Biochemist: A phenylalanine on a helix, with arginines and a lysine nearby, marks this site on a molybdopterin oxidoreductase from Bacillota, possibly just one domain of it.

The target is: MVQMTCPVCKNRCLLTVEQNGSDILVQGNKCARGELHAREELEGKSKIVTYHASTCFEQVPSVEVKTTSIVPTELVFRLIRLIKKEKITRPMARGEVLLHHPLGLETDVVIDSDALEHLS

The starting nanobody is: QVQLQESGGGLVQAGGSLRLSCAASERLSSILAMGWYRQAPGKEREFVATISSYGGTDYADSVKGRFTISRDNAKNTVYLQMNSLKPEDTAVYYCAALVTRGGRVEEYWGQGTQVTVSS

Modelled complex:
């Protein structure tokens, strides 16, 4: 849960913003512009990170991966650099953990693709 | 496509200061985060500093207290103020930007600017 003061108009509403995965709930706004501002601010502060990871499989040289929880945006550069260092050398199912708690964050990076599941 | 142009590099004596600039072709409010990496000869590119669209910052331990990243939304520019420079800071400094496209994070890089710190 994040609190912020809306700068859109003179009301200076105190907004309460919650994010559960891709769902964003904004409360305290008096107009739709305040809600839109809060959504843009939350997305700018933290997000589910979707990226790709390299594999050793010629037919599937990379696969999509994602975080299981939101990540502060100032840490996303470091996170994707860790993902880039990974090389997937075995079949992995969707949802299998590639990185557990990277950077000490309360999130995993998991496989977000079925493409590796049936490789031999 | 985000285009990034670095400037402000050069030669400076140890203990001196330098300010790097990185101009983006898009509004900074539409860019998830911008940052600086550096690469010394024969080494891998290493993280220096980032600033997010809301102003959150992060620094490599080796530069904390000496470098400050900031942004100017009106100029679409991110700055790296480098103080108390050491010869170990000598590198090509690259600006990078993270953008979300179709739900995926994509990174864009500038061409780099040389910083040389003489003893």
């Amino acid at each position: 849960m994040v609190q912020m003061t809306c700068p859109v108009c003179k009301n200076r509403c105190l907004l309460t913003v919650e994010q559960n995965g891709s769902d964003i709930l904004v409360q305290g706004n008096k107009c739709a512009r305040g809600e839109l501002h809060a959504r843009e601010e939350l997305e700018g502060k933290s997000k589910i990170v979707t990226y790709h990871a390299s594999t050793c499989f010629e037919q599937v040289p990379s696969v999509e991966v994602k975080t299981t929880s939101i990540v502060p945006t100032e840490l996303v550069f470091r996170l994707i650099r860790l993902i880039k260092k990974e090389k997937i050398t075995r079949p992995m199912a969707r949802g299998e953990v590639l990185l557990h708690h990277p950077l000490g964050l309360e999130t995993d990076v998991v496989i977000d693709s079925d493409a590796l599941e049936h490789l031999s | 496509q985000v285009q990034l142009q670095e400037s402000g590099g050069g030669l400076v004596q140890a203990g001196g200061s330098l300010r790097l600039s990185c101009a983006a072709s898009e509004r900074l409010s539409s860019i998830l985060a911008m940052g600086w990496y550096r690469q010394a000869p024969g080494k891998e590119r290493e993280f220096v500093a980032t600033i997010s669209s809301y102003g959150g910052t992060d620094y490599a331990d080796s530069v904390k207290g000496r470098f400050t990243i900031s942004r100017d939304n009106a100029k679409n520019t991110v700055y790296l103020q480098m103080n108390s420079l050491k010869p170990e800071d000598t590198a090509v400094y690259y600006c990078a930007a993270l953008v979300t496209r179709g739900g995926r994070v994509e990174e864009y890089w500038g061409q780099g600017t040389q910083v040389t710190v003489s003893s």

How do they meet?

Structural biologist: Every structure and binding outcome here is computed, not measured. That phenylalanine, target F77, lies against nanobody A33, Y37, T50, A96 and L98, numbered sequentially rather than by an antibody scheme. Nanobody D58 and E107 form salt bridges with target R78 and K84, respectively. Swaps always alter the best nanobody so far, the reference, and their contact partners belong to the target.

Biochemist: Take T100->I and V105->I in CDR3. T100 touches K47, and V105 makes a backbone hydrogen bond with target T50. What happens?

Structural biologist: The design outperforms the start in silico and becomes the reference. I100 still meets K47, while I105 rests against Y51. Added nonpolar contact may outweigh the loss of hydrogen bonds, including those from nanobody Y37 and E107.

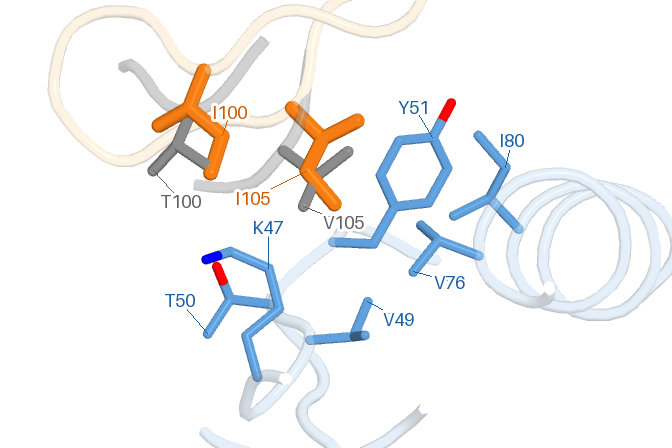
T100->I and V105->I near target K47 and Y51, with old side chains gray, new ones orange and target residues blue. Throughout, dashed lines are the polar contacts of just the one model drawn; the text follows the consensus of the predictions, so the two can differ.

Biochemist: What about G35->Y in CDR1 with L98->K in CDR3? G35 grazes F77, and L98 lies against V76, F77 and I80.

Structural biologist: That is far inferior by the score, with no reliable pose. Tyrosine may crowd F77, and lysine would bring a charge onto a hydrophobic patch.

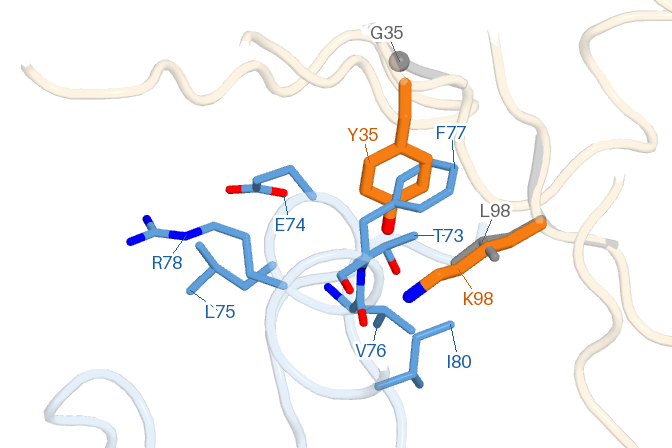
G35->Y and L98->K, overlaid on the reference pose, near target V76, F77 and I80.

Biochemist: In CDR2, Y54 touches K45, while D58 meets E74 and L75 and pairs with R78. How do Y54->R and D58->Y fare?

Structural biologist: They are expected to reduce affinity sharply, and the placement is uncertain. Removing a salt bridge while adding positive charge near K45 is a plausible cause.

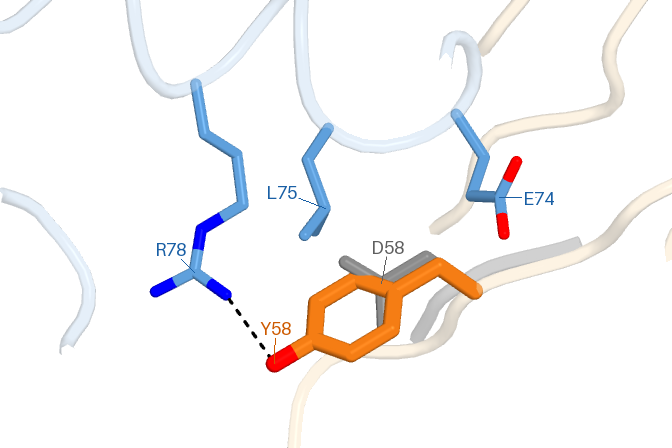
D58->Y beside target E74, L75 and R78.

Biochemist: And Y54->R with G56->K, replacing that K45 contact and a CDR2 glycine that skims E74?

Structural biologist: This underperforms in silico, again without a dependable pose. Extra positive charge may suit this lysine- and arginine-rich site poorly.

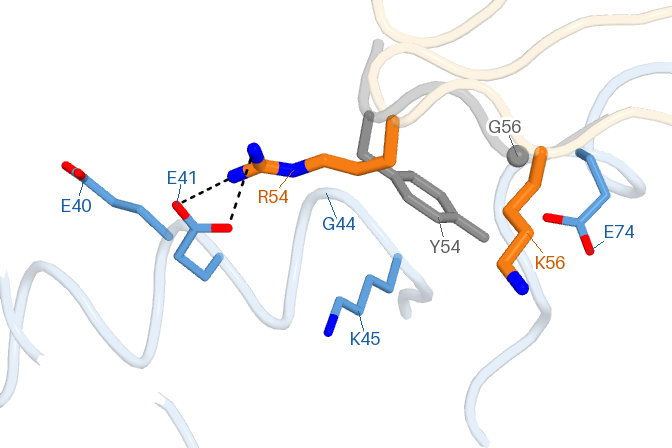
Y54->R and G56->K near target G44, K45 and E74.

Biochemist: Y54 still touches K45, and I105 touches Y51. What do Y54->V and I105->Y do?

Structural biologist: They are expected to enhance affinity, and both are kept. V54 contacts G44 and K45. Y105 spreads over V49, Y51, V76 and I80 and hydrogen-bonds to K47. Its ring probably covers that patch more fully, though valine may also contribute.

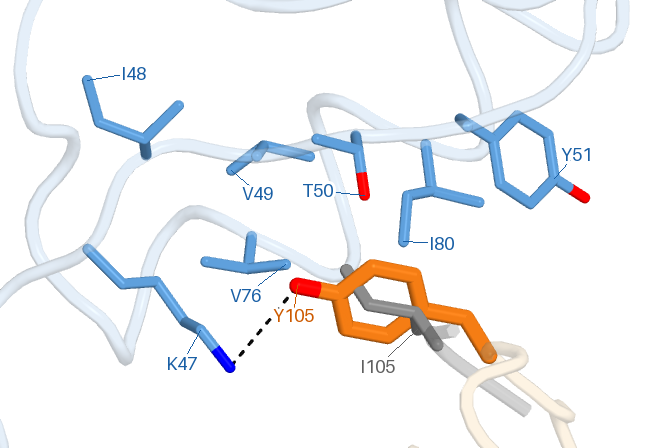
I105->Y among target K47, V49, Y51, V76 and I80.

Biochemist: L32 in CDR1 contacts T73 and V76, and nanobody T50 in CDR2 hydrogen-bonds to the E74 backbone. What of L32->E with T50->K?

Structural biologist: The design underperforms badly in silico, and no clear pose emerges. Long, charged side chains probably cannot reproduce leucine's packing or threonine's close hydrogen bond.

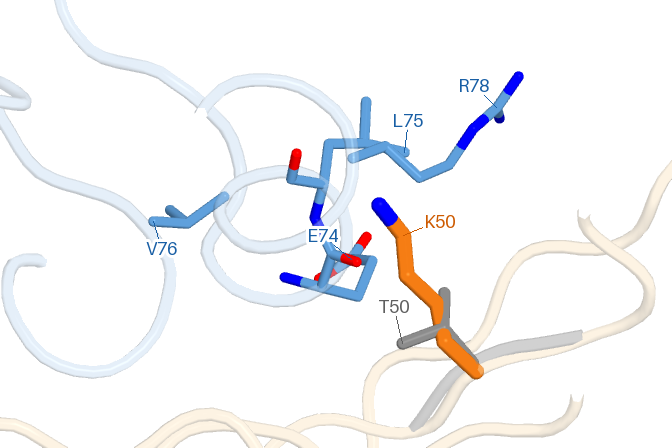
T50->K, overlaid on the reference pose, near target E74 and R78.

Biochemist: Consider Y105->F with E107->Y in CDR3. Y105 bonds to K47, while E107 touches F77 and pairs with R81 and K84.

Structural biologist: It is inferior by the score. F105 keeps the hydrophobic patch but loses the hydrogen bond. Y107 contacts F77, I80 and K84, hydrogen-bonding to the last, which may be too little to replace the salt bridges.

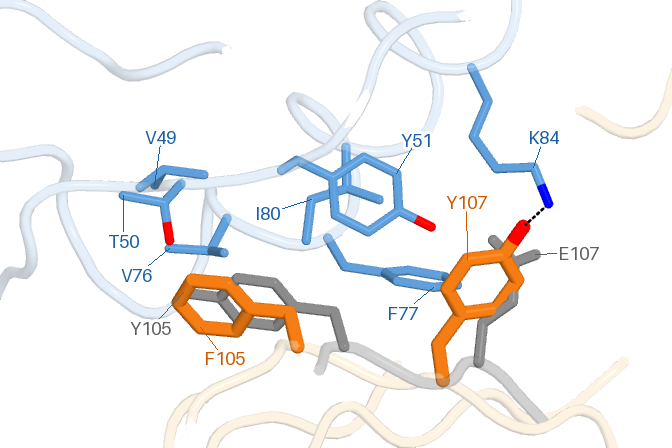
Y105->F and E107->Y near target Y51, F77, I80 and K84.

Biochemist: Suppose E107->W replaces that bridging glutamate, alongside S52->V in CDR2, where serine touches T73 and E74?

Structural biologist: A large reduction in affinity is expected, with no trustworthy pose. Tryptophan cannot form salt bridges, and branched valine may fit poorly in serine's space.

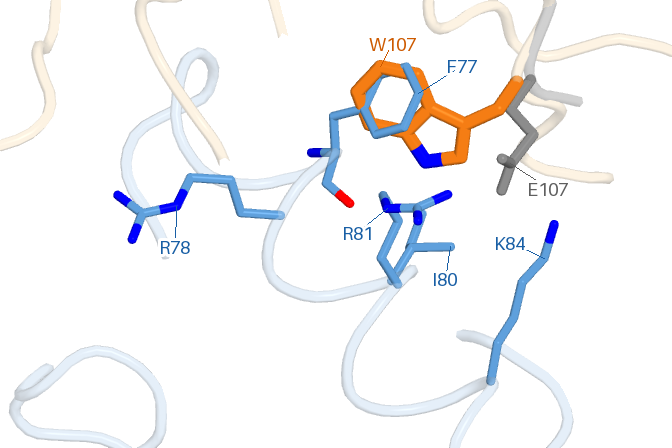
E107->W, overlaid on the reference pose, near target F77, R81 and K84.

Biochemist: How about L32->I and G56->H? L32 meets T73 and V76, and G56 only brushes E74.

Structural biologist: By the score, it is far inferior. I32 keeps T73 but loses V76, H56 reaches K45 and E74, and nanobody Y105 loses its bond to K47. These modest changes don't explain so large a drop.

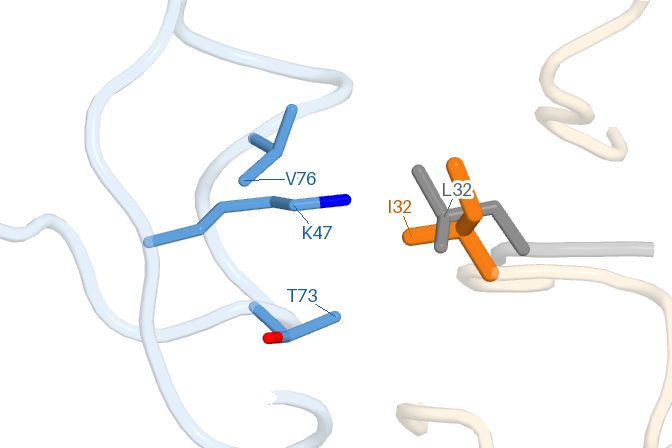
L32->I near target K47, T73 and V76.

Biochemist: A33 in CDR1 now grazes T73, and S53 in CDR2 has no steady partner. What follows from A33->S and S53->Y?

Structural biologist: This design is superior by the score and becomes the reference. S33 lightly touches T73 and F77, and Y53 settles against G44 and T73. Nanobody Y37 trades R81 for F77, while Y105 loses its K47 bond. The new ring plausibly extends the interface, though neither swap is tested alone.

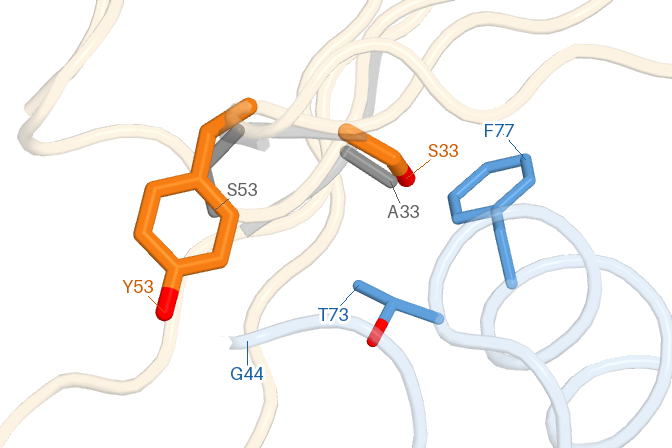
A33->S and S53->Y near target G44, T73 and F77.

Biochemist: Then Y53->S with Y105->I? One ring covers G44 and T73, the other V49, Y51, V76 and I80.

Structural biologist: In silico, it underperforms by a wide margin. S53 hardly reaches G44, and I105 retains only Y51 and I80, suggesting that one or both rings supply important coverage.

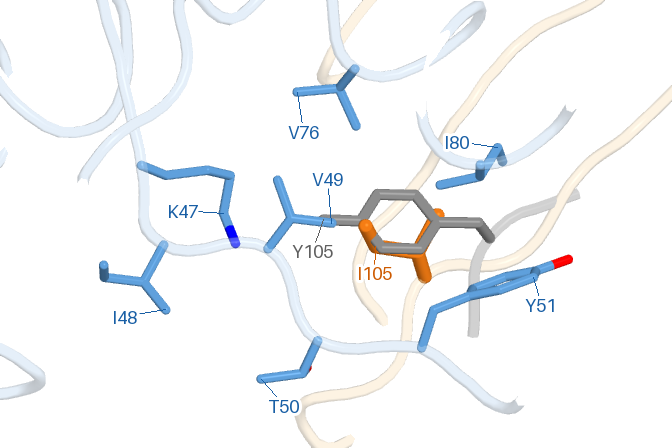
Y105->I near target V49, Y51, V76 and I80.

Biochemist: V54 rests against G44, and G56 skims E74. What do V54->D and G56->N give?

Structural biologist: They are expected to reduce affinity. N56 contacts E74, D54 has no steady partner, and the pose moves. Nanobody E44 gains a salt bridge with target K85, but nanobody T50 loses its hydrogen bond and Y53 leaves G44, which may cost more.

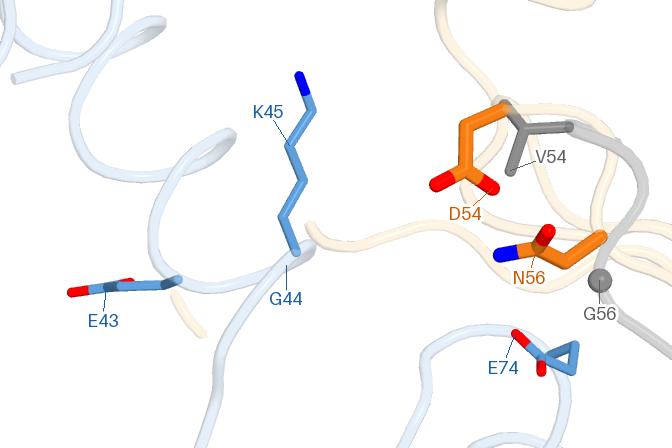
V54->D and G56->N near target G44, K45 and E74.

Biochemist: What about T50->K with E107->S, where threonine holds the E74 backbone and glutamate pairs with R81 and K84?

Structural biologist: The design is greatly inferior by the score and cannot be placed reliably. It probably gives up polar anchors at both positions.

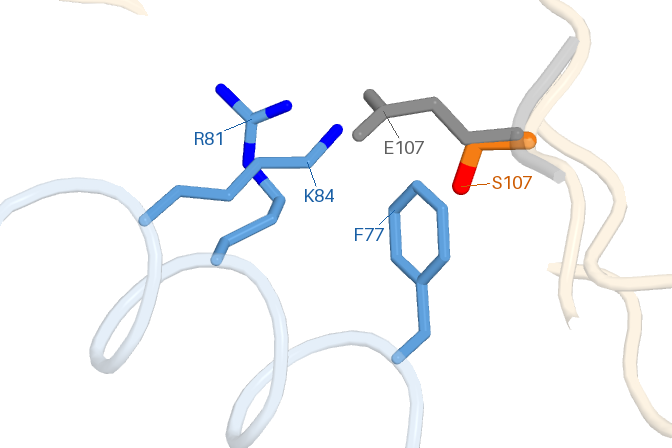
E107->S, overlaid on the reference pose, near target F77, R81 and K84.

Biochemist: And V54->R with D58->Y? V54 touches G44, while D58 touches L75 and pairs with R78.

Structural biologist: It underperforms heavily in silico. R54 finds no lasting contact, and Y58 keeps only L75. The nanobody shifts, its S52 gaining a hydrogen bond to E74 as its T50 loses one. The missing R78 salt bridge is a likely contributor.

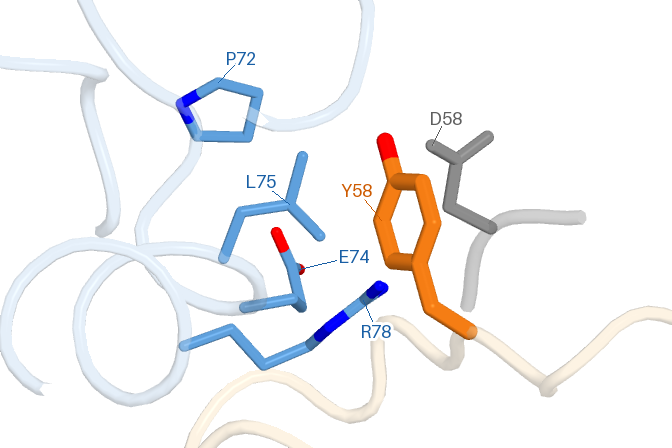
D58->Y near target E74, L75 and R78.

Biochemist: G56 brushes E74, and L98 covers V76, F77 and I80. How do G56->Y and L98->W compare?

Structural biologist: The pair is expected to reduce affinity greatly, and the pose is unresolved. Tryptophan is hydrophobic like leucine, so excess bulk at either position may be responsible.

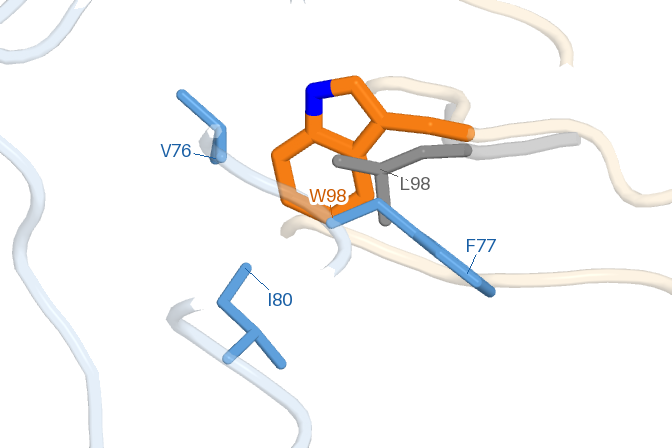
L98->W, overlaid on the reference pose, near target V76, F77 and I80.

Biochemist: What of S33->K with Y105->T? S33 grazes T73 and F77, and Y105 spans the patch around Y51.

Structural biologist: That is far inferior by the score, with no convincing placement. Lysine may not fit beside F77, and threonine is probably too short to span the patch.

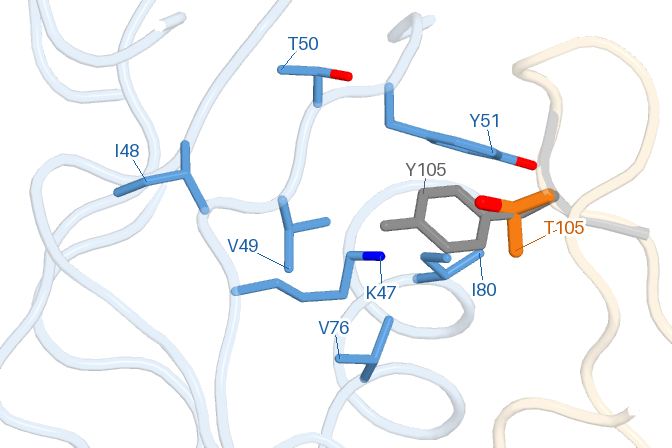
Y105->T, overlaid on the reference pose, near target V49, Y51, V76 and I80.

Biochemist: And S52->N with L98->R, where serine meets T73 and E74, and leucine meets V76, F77 and I80?

Structural biologist: It underperforms severely in silico, leaving the pose in doubt. Arginine would put both bulk and charge on a nonpolar surface, and asparagine may crowd its neighbours.

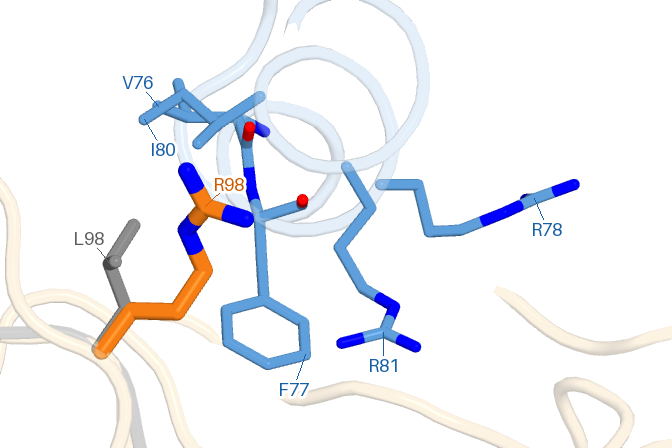
L98->R, overlaid on the reference pose, near target V76, F77 and I80.

Biochemist: Which design is best overall?

Structural biologist: The one carrying A33->S, S53->Y, Y54->V, T100->I and V105->Y. It far outperforms the start in silico, with a moderately confident predicted interface.

Its sequence is: QVQLQESGGGLVQAGGSLRLSCAASERLSSILSMGWYRQAPGKEREFVATISYVGGTDYADSVKGRFTISRDNAKNTVYLQMNSLKPEDTAVYYCAALVIRGGRYEEYWGQGTQVTVSS

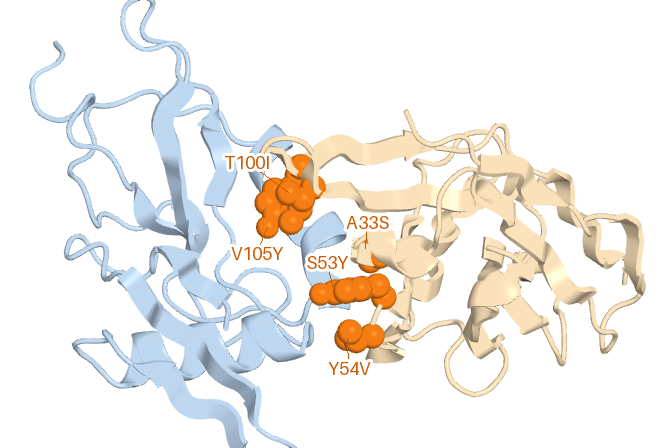
The whole final complex, with the target pale blue, the nanobody pale orange and side chains that differ from the start as orange spheres.

Biochemist: So what does this target want from a binder?

Structural biologist: The predictions favor a hydrophobic centre, with nanobody Y37, A96, L98 and W109 around target F77. They favor aromatic coverage beside it: Y105 over target V49, Y51, V76 and I80, and Y53 over target G44 and T73. Acidic D58 and E107 complement target R78, R81 and K84, while small, polar T50 and S52 fit against target E74, and L32 meets target T73.

Because the swaps come in pairs, individual effects remain inferences. Still, the predictions favor keeping both acids and both added rings, leaving glycine at nanobody position 56, and avoiding charge at 32, 33, 50, 54 and 98, or extra bulk at 52 and 98.